Biochemist: The target is arsenite methyltransferase: MVENIDDLDDFLVDNQSIILQSIAEDLRACLPLEAMAPSETMAVQKTSQKSLPTVHVDAFLYDEETVDSLCEVGKMSRNYCLDCASHRTAPLEFISHSFSILELQFLFQTVLPDLTGKQVIDVGSRLGAVLYGGYLYSAAAQLVGIEISSEFVKLQTMTVEKYGFSDRIQVIHADIRSQAALVQNADVLIMNNVFEYFMEPSDQMQAWQFISHNFRKKGALLVTVPSIQEAHAVLQENVSLEMLPLCQWIEEVPLDYTVYIKNDTDADSLKQIHLYRVL
The starting design is a 64-residue minibinder: RELRRRIKEALKELREAMKELLKKFKQMGDDASDEDDKQFPARIKQLIEEQRKILREYRALKKQ

Predicted starting complex, target first:
């Protein structure tokens, strides 16, 4: 009985992922390997300053099979040599910290509850991965992306129109700090690496203060990567952070990462996803 | 049961239909007619809605 149910679930999820893979292919065609948006330059610099130089590959645009294919034909390299400092084999300077398709499946089918009639807001929606994943993997009534980069807004708008998703997806070209009503009315707020890599510390503090003051609907859900505690600890190294104590705002909801048995077992990437409920 | 087999076969047919639709859409590219551009999102949404219908039937079966 249970094994047959799992079989059909795998088939349904595989069918839904075909559209996401098609979207990723469309976006790759619009974002050549040598292209860089100004908003991504800061993220590349922070990554390079922290450790050995690496080429960051967006997890929604490039799954492992796609990376393998590009490496096989010589258009990408998994190896980056500090001694030769060659970027020719993997010159992807564009970085977007999107959820992979696997992470989107986990997020909408395991982490989040039934979203029928609910409004989901993705802060810093960038390529739109959360919006498309939420459209396909959930029953959310409305999925709203808030994005400050006009370049990413154009890409999301083109994709939404091409695939006919405008019945449930809206993309807003804005700074989240101008969208108090949306934040106040949201049932789910998603924040995937949204401030740390793209904003100066003082702006990050203001954004966290804005979220904590406006995202107050009791029982509403907040999803973050990384945990709020980790994000605030890093921010505290650069500014004096003044916020409400988290225990006066939200509580963490423990996640059981072992219940997601649909795909391979690399749970380490999934463990970066944290869920909170507004008190 | 025979119903579960039919559901799996229907999902397989939808998968192939989706692949073919997406392949045609990419082959047309910028050369698509105005009518094709208006109908393609509707066709994609139709296939998505068929999948959701099957999912609802599957979940109803799972509850039994």
């Amino acid at each position: 009985m249970v094994e047959n149910i799992d079989d059909l679930d795998d088939f349904l999820v595989d069918n839904q992922s075909i559209i996401l893979q098609s979207i990723a292919e469309d976006l790759r065609a619009c974002l050549p390997l040598e292209a860089m948006a100004p908003s991504e330059t800061m993220a590349v610099q922070k990554t390079s300053q922290k450790s050995l130089p690496t080429v960051h590959v967006d997890a929604f645009l490039y799954d492992e099979e796609t990376v393998d294919s590009l490496c096989e034909v010589g258009k990408m390299s998994r190896n980056y040599c500090l001694d030769c400092a060659s970027h020719r084999t993997a010159p992807l300077e564009f970085i977007s910290h999107s959820f992979s398709i696997l992470e989107l499946q986990f997020l909408f089918q395991t982490v989040l509850p039934d979203l029928t009639g609910k409004q989901v807001i993705d802060v810093g929606s960038r390529l739109g991965a959360v919006l498309y994943g939420g459209y396909l993997y959930s029953a959310a009534a409305q999925l709203v992306g808030i994005e400050i980069s006009s370049e990413f807004v154009k890409l999301q708008t083109m994709t939404v129109e091409k695939y006919g998703f405008s019945d449930r997806i809206q993309v807003i070209h804005a700074d989240i700090r101008s969208q108090a009503a949306l934040v106040q009315n949201a049932d789910v707020l998603i924040m995937n690496n949204v401030f740390e890599y793209f904003m100066e510390p003082s702006d990050q503090m203001q954004a966290w203060q804005f979220i904590s003051h406006n995202f107050r609907k009791k029982g509403a859900l907040l999803v973050t990567v990384p945990s709020i505690q980790e994000a605030h600890a890093v921010l505290q190294e650069n500014v004096s952070l003044e916020m409400l104590p988290l225990c006066q705002w939200i509580e963490e909801v423990p996640l059981d990462y072992t219940v997601y048995i649909k795909n391979d077992t690399d749970a380490d990437s999934l463990k970066q996803i944290h869920l909170y409920r507004v008190l | 049961r025979e119903l579960r087999r039919r559901i799996k076969e229907a999902l397989k047919e939808l998968r192939e239909a989706m692949k073919e639709l997406l392949k045609k859409f990419k082959q047309m590219g910028d050369d698509a007619s105005d009518e094709d551009d208006k109908q393609f999102p509707a066709r994609i949404k139709q296939l998505i809605e068929e999948q959701r219908k099957i999912l609802r039937e599957y979940r109803a079966l799972k509850k039994q």
How does it sit?

Structural biologist: Every structure and outcome here is computed, and none is measured experimentally. The binder's first helix follows the target's helical stretch from Leu8 to Asp26. Its second helix covers the target's Leu12, Ile19 and Leu136 and reaches the loop around Gly164.

Biochemist: What about phenylalanine in place of Ile44 and arginine in place of Lys45, in the second helix?

Structural biologist: That design is predicted to bind worse. The ring adds the target's Ile19 to an existing Tyr163 contact, while arginine keeps the Asp167 salt bridge and hydrogen-bonds to Gly164's backbone. These contacts don't explain the loss.

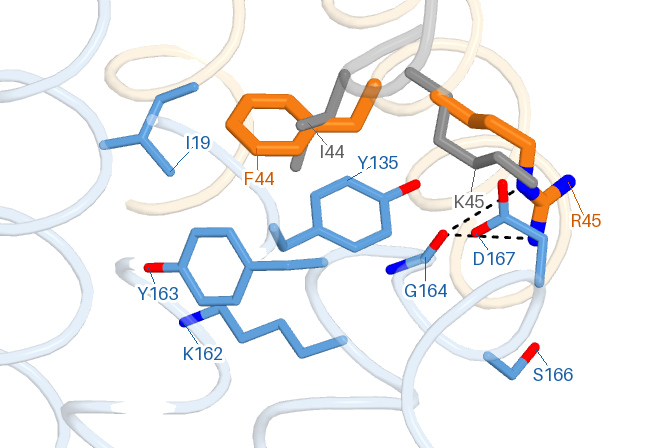
Phe44 and Arg45 near the target's Tyr163 and Asp167, with old side chains gray, new ones orange and target residues blue. Only one of the repeated predictions is pictured each time, with dashes for its possible hydrogen bonds; the text follows the consensus of the predictions, so the two can differ.

Biochemist: And alanine in place of Pro41 with leucine in place of Arg52, on that same helix?

Structural biologist: The pair is predicted to be harmless, but no improvement. Position 41 only skims the target either way. Leucine gives up a hydrogen bond to the backbone of the target's Tyr135 but removes a positive charge near Arg168, so the effects may cancel. The start remains the incumbent.

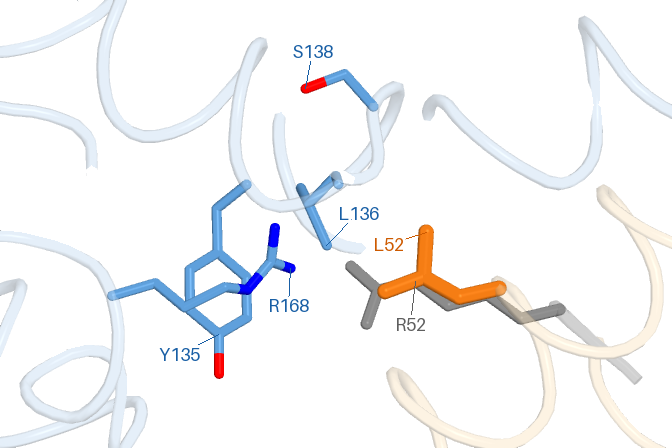
Leucine in place of Arg52, beside the target's Tyr135 and Arg168.

Biochemist: Suppose alanine in place of Pro41 comes with arginine in place of Lys26, in the first helix?

Structural biologist: A predicted gain, and both changes carry forward. Arginine keeps lysine's bonds to the target's Ser22 and Asp26 and adds a salt bridge to Glu25, plausibly because its broad charged tip spans both acids. The binder's Phe40 also settles against the target's Lys162 and Tyr163, though it does so in the previous alanine design too.

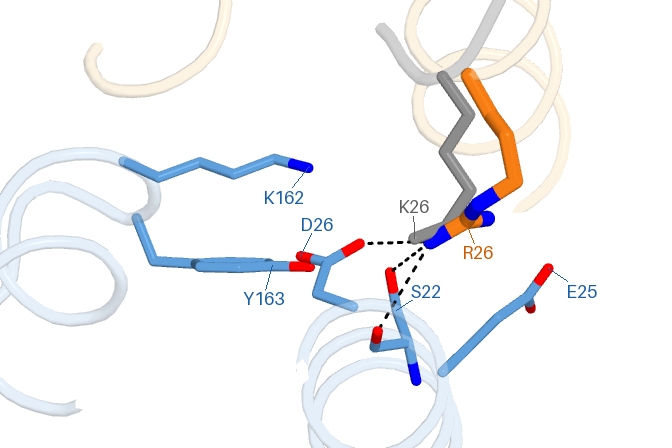
Arginine in place of Lys26, with the target's Ser22, Glu25 and Asp26.

Biochemist: Arginine in place of Lys12 and lysine in place of Arg15, along the first helix?

Structural biologist: This is expected to help and becomes the incumbent. Position 12 loosens on the target's Phe11, while Lys15 still lies against Asn15 and Ile18 but loses Phe11 and a hydrogen bond. Elsewhere, the binder's Met18 reaches the target's Asn15, and its Lys45 bonds to Gly164's backbone. The changed residues' own contacts offer no explanation.

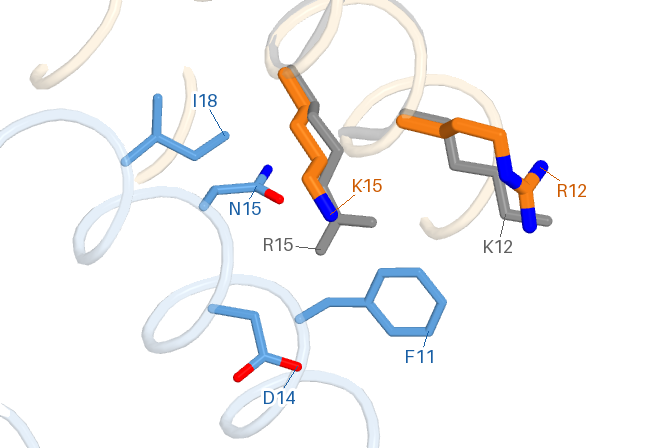
Arg12 and Lys15 facing the target's Phe11, Asn15 and Ile18.

Biochemist: How about isoleucine in place of Arg26, serine in place of Phe40 and lysine in place of Arg52?

Structural biologist: A large predicted loss, with no reliable placement of the binder. Isoleucine cannot form Arg26's salt bridges, and serine lacks Phe40's ring, but blame can't be divided among the three changes.

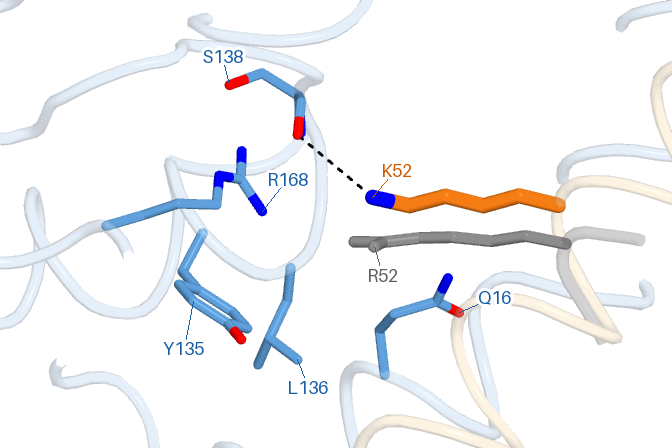
Lysine in place of Arg52, with the target's Tyr135 and Leu136.

Biochemist: Leucine in place of Arg4, tyrosine in place of Gln51 and asparagine in place of Arg52?

Structural biologist: That is predicted to bind far worse. Near the binder's N-terminus, leucine loses salt bridges to the target's Asp6 and Asp7. Tyrosine trades a hydrogen bond with Asn15 for one with Leu12's backbone, and the shorter asparagine loses arginine's bonds to the Tyr135 and Leu136 backbone. Any of these could contribute.

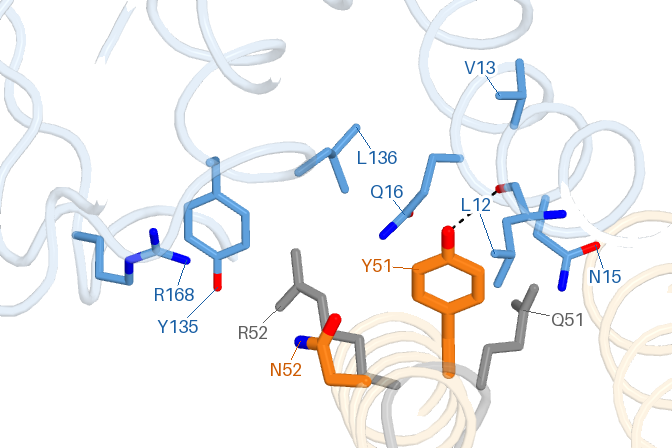
Tyr51 and Asn52 near the target's Leu12, Asn15 and Gln16.

Biochemist: Isoleucine in place of Met18, in the first helix, and glutamine in place of Glu57, in the second?

Structural biologist: They are expected to hurt badly. Isoleucine retains the target's Ile19 but loses Asn15, and position 57 has no lasting target contact before or after. So small a shift hardly explains the drop.

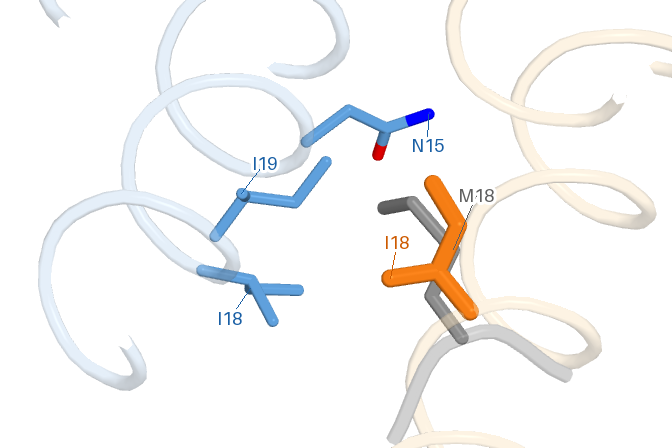
Isoleucine in place of Met18, by the target's Asn15 and Ile19.

Biochemist: What of leucine in place of Met28 and leucine in place of Arg52?

Structural biologist: The design is far inferior by the score. Position 28, in the first helix, stays off the target. Leu52 only grazes the target's Leu136 and Ser138, forfeiting both backbone hydrogen bonds. Its earlier pairing is neutral, so context seems to matter.

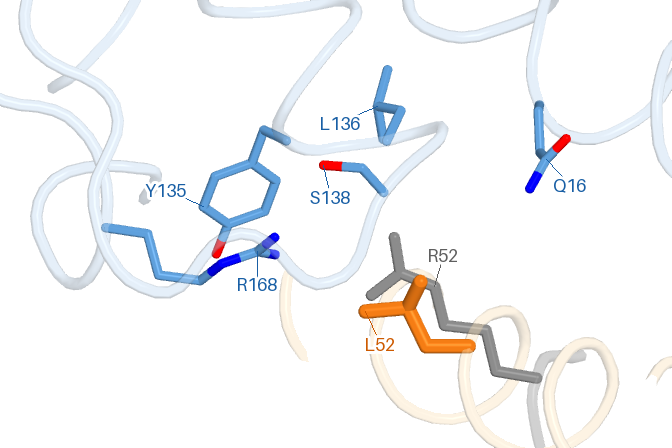
Leucine in place of Arg52, near the target's Leu136 and Ser138.

Biochemist: Tyrosine in place of Met18 and threonine in place of Ile48?

Structural biologist: These are predicted to be very harmful. Tyrosine keeps only the target's Ile19. In the second helix, Ile48 nestles among the target's Ile19, Leu136 and Phe165, whereas threonine contacts just Tyr135. A smaller, polar side chain probably suits that greasy patch poorly, though it isn't tested alone.

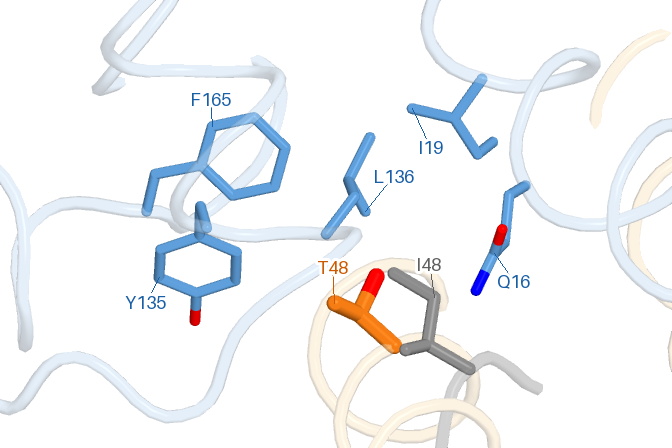
Threonine in place of Ile48, amid the target's Ile19, Tyr135, Leu136 and Phe165.

Biochemist: Lysine in place of Arg12 and glutamate in place of Lys15?

Structural biologist: A predicted loss. Lys12 regains its hold on the target's Phe11, but Glu15 loses Asn15 and keeps only Ile18. A negative charge may be unwelcome near the target's Asp14.

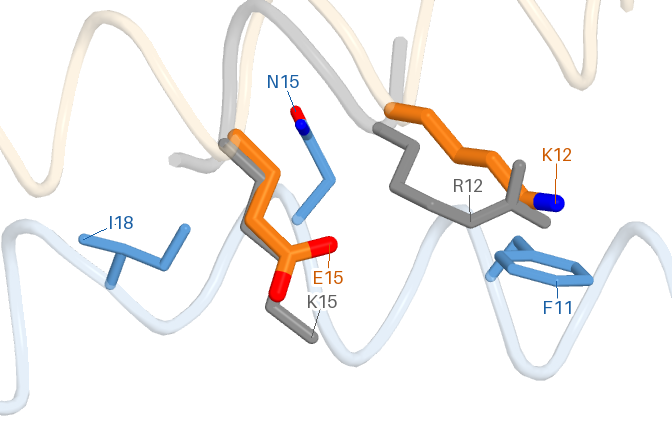
Lys12 and Glu15 opposite the target's Phe11, Asn15 and Ile18.

Biochemist: Isoleucine in place of Leu14 and aspartate in place of Phe25, both in the first helix?

Structural biologist: Predicted binding is about the same, so the incumbent stays. Position 14 makes no stable target contact with either side chain. Aspartate replaces the ring's packing against the target's Lys162 with a salt bridge, apparently an even exchange.

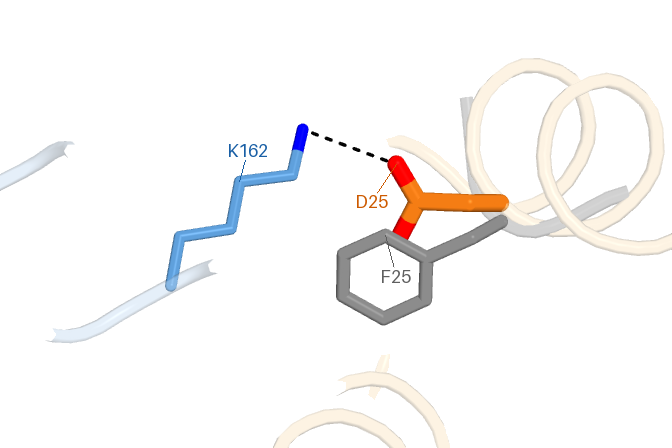
Aspartate in place of Phe25, with the target's Lys162.

Biochemist: Glutamine in place of Lys15 and glutamine in place of Arg52?

Structural biologist: That is predicted to bind much worse. Gln15 adds the target's Phe11 to its contacts, while Gln52 bonds to Tyr135's backbone but no longer Leu136's. Two positive charges disappear, which may matter against this acid-rich target.

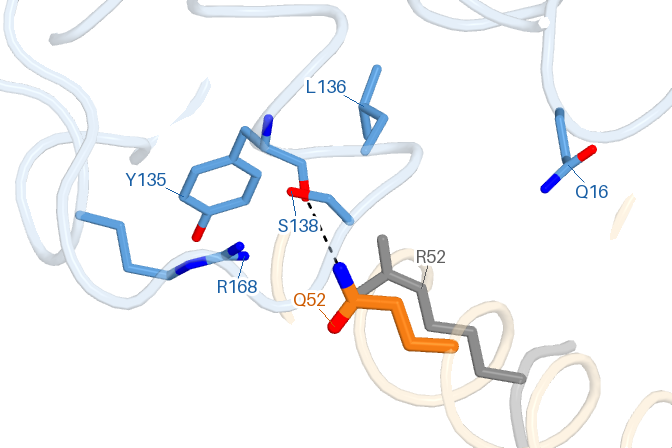
Glutamine in place of Arg52, near the target's Tyr135 and Leu136.

Biochemist: Isoleucine in place of Met18 with tryptophan in place of Arg52?

Structural biologist: This is superior by the score and becomes the incumbent. Tryptophan surrenders the backbone hydrogen bonds but lies against the target's Leu12, Tyr137 and Ser138, with no charge to repel Arg168. Its large ring seems to cover surface that leucine cannot. Ile18 again contacts only Ile19 and also appears in a losing design, making tryptophan the likelier contributor.

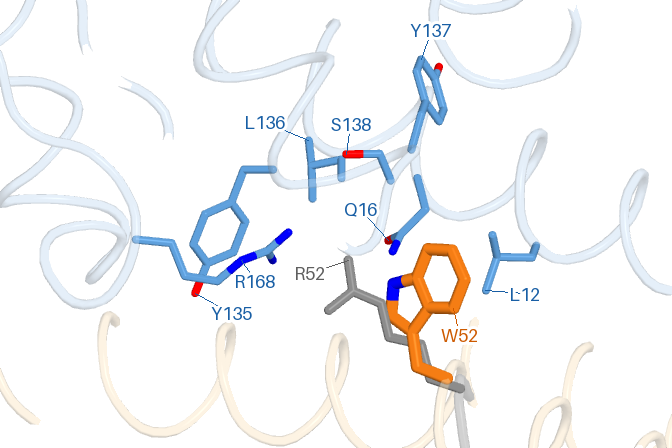
Tryptophan in place of Arg52, against the target's Leu12, Tyr137 and Ser138.

Biochemist: Serine in place of Arg1, alanine in place of Glu9 and isoleucine in place of Leu22?

Structural biologist: Together they are expected to help, and all are kept. Positions 1 and 9 stay clear of the target. In the first helix, Ile22 retains the target's Ser22 but releases its Ile18, which the binder's own Ile18 now touches. The contacts leave the gain unexplained.

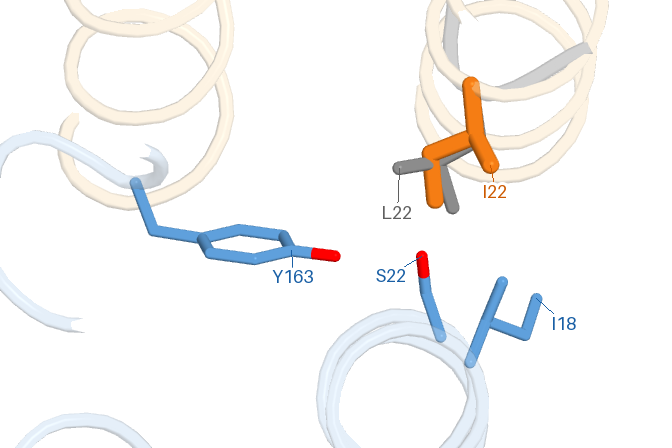
Isoleucine in place of Leu22, by the target's Ile18 and Ser22.

Biochemist: Which design is best overall?

Structural biologist: That one, predicted to bind far better than the start, with a confidently modelled interface: SELRRRIKAALRELKEAIKELIKKFRQMGDDASDEDDKQFAARIKQLIEEQWKILREYRALKKQ

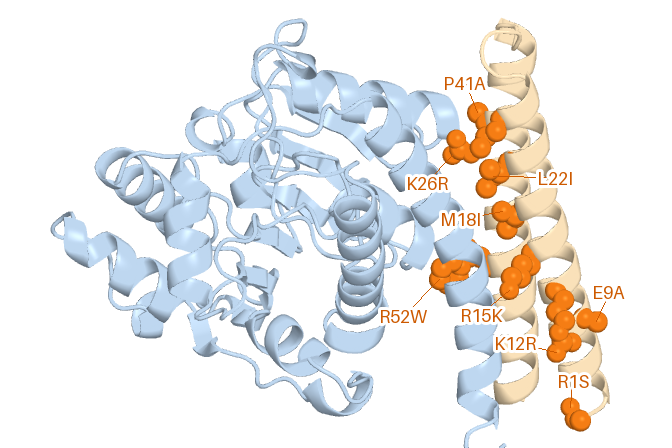
The final complex, target pale blue and binder pale orange, with side chains that differ from the start as orange spheres.

Biochemist: So what does this target want?

Structural biologist: The predictions favor nonpolar packing bordered by positive charges. The binder's Ile48 fills the target's Ile19, Leu136 and Phe165 patch, Trp52 covers Leu12 and Tyr137, and Phe40 rests on Tyr163. The binder's Arg4, Lys15, Arg26 and Lys45 pair with the target's Asp7, Asp14, Glu25 and Asp26, and Asp167, respectively. Position 25 appears to accept a ring or an acid.

The predictions disfavor designs with a small polar residue at 48, an acid at 15, asparagine or glutamine at 52, or Arg4 or Arg26 replaced by a nonpolar residue. Since changes always come in groups, each preference remains an inference.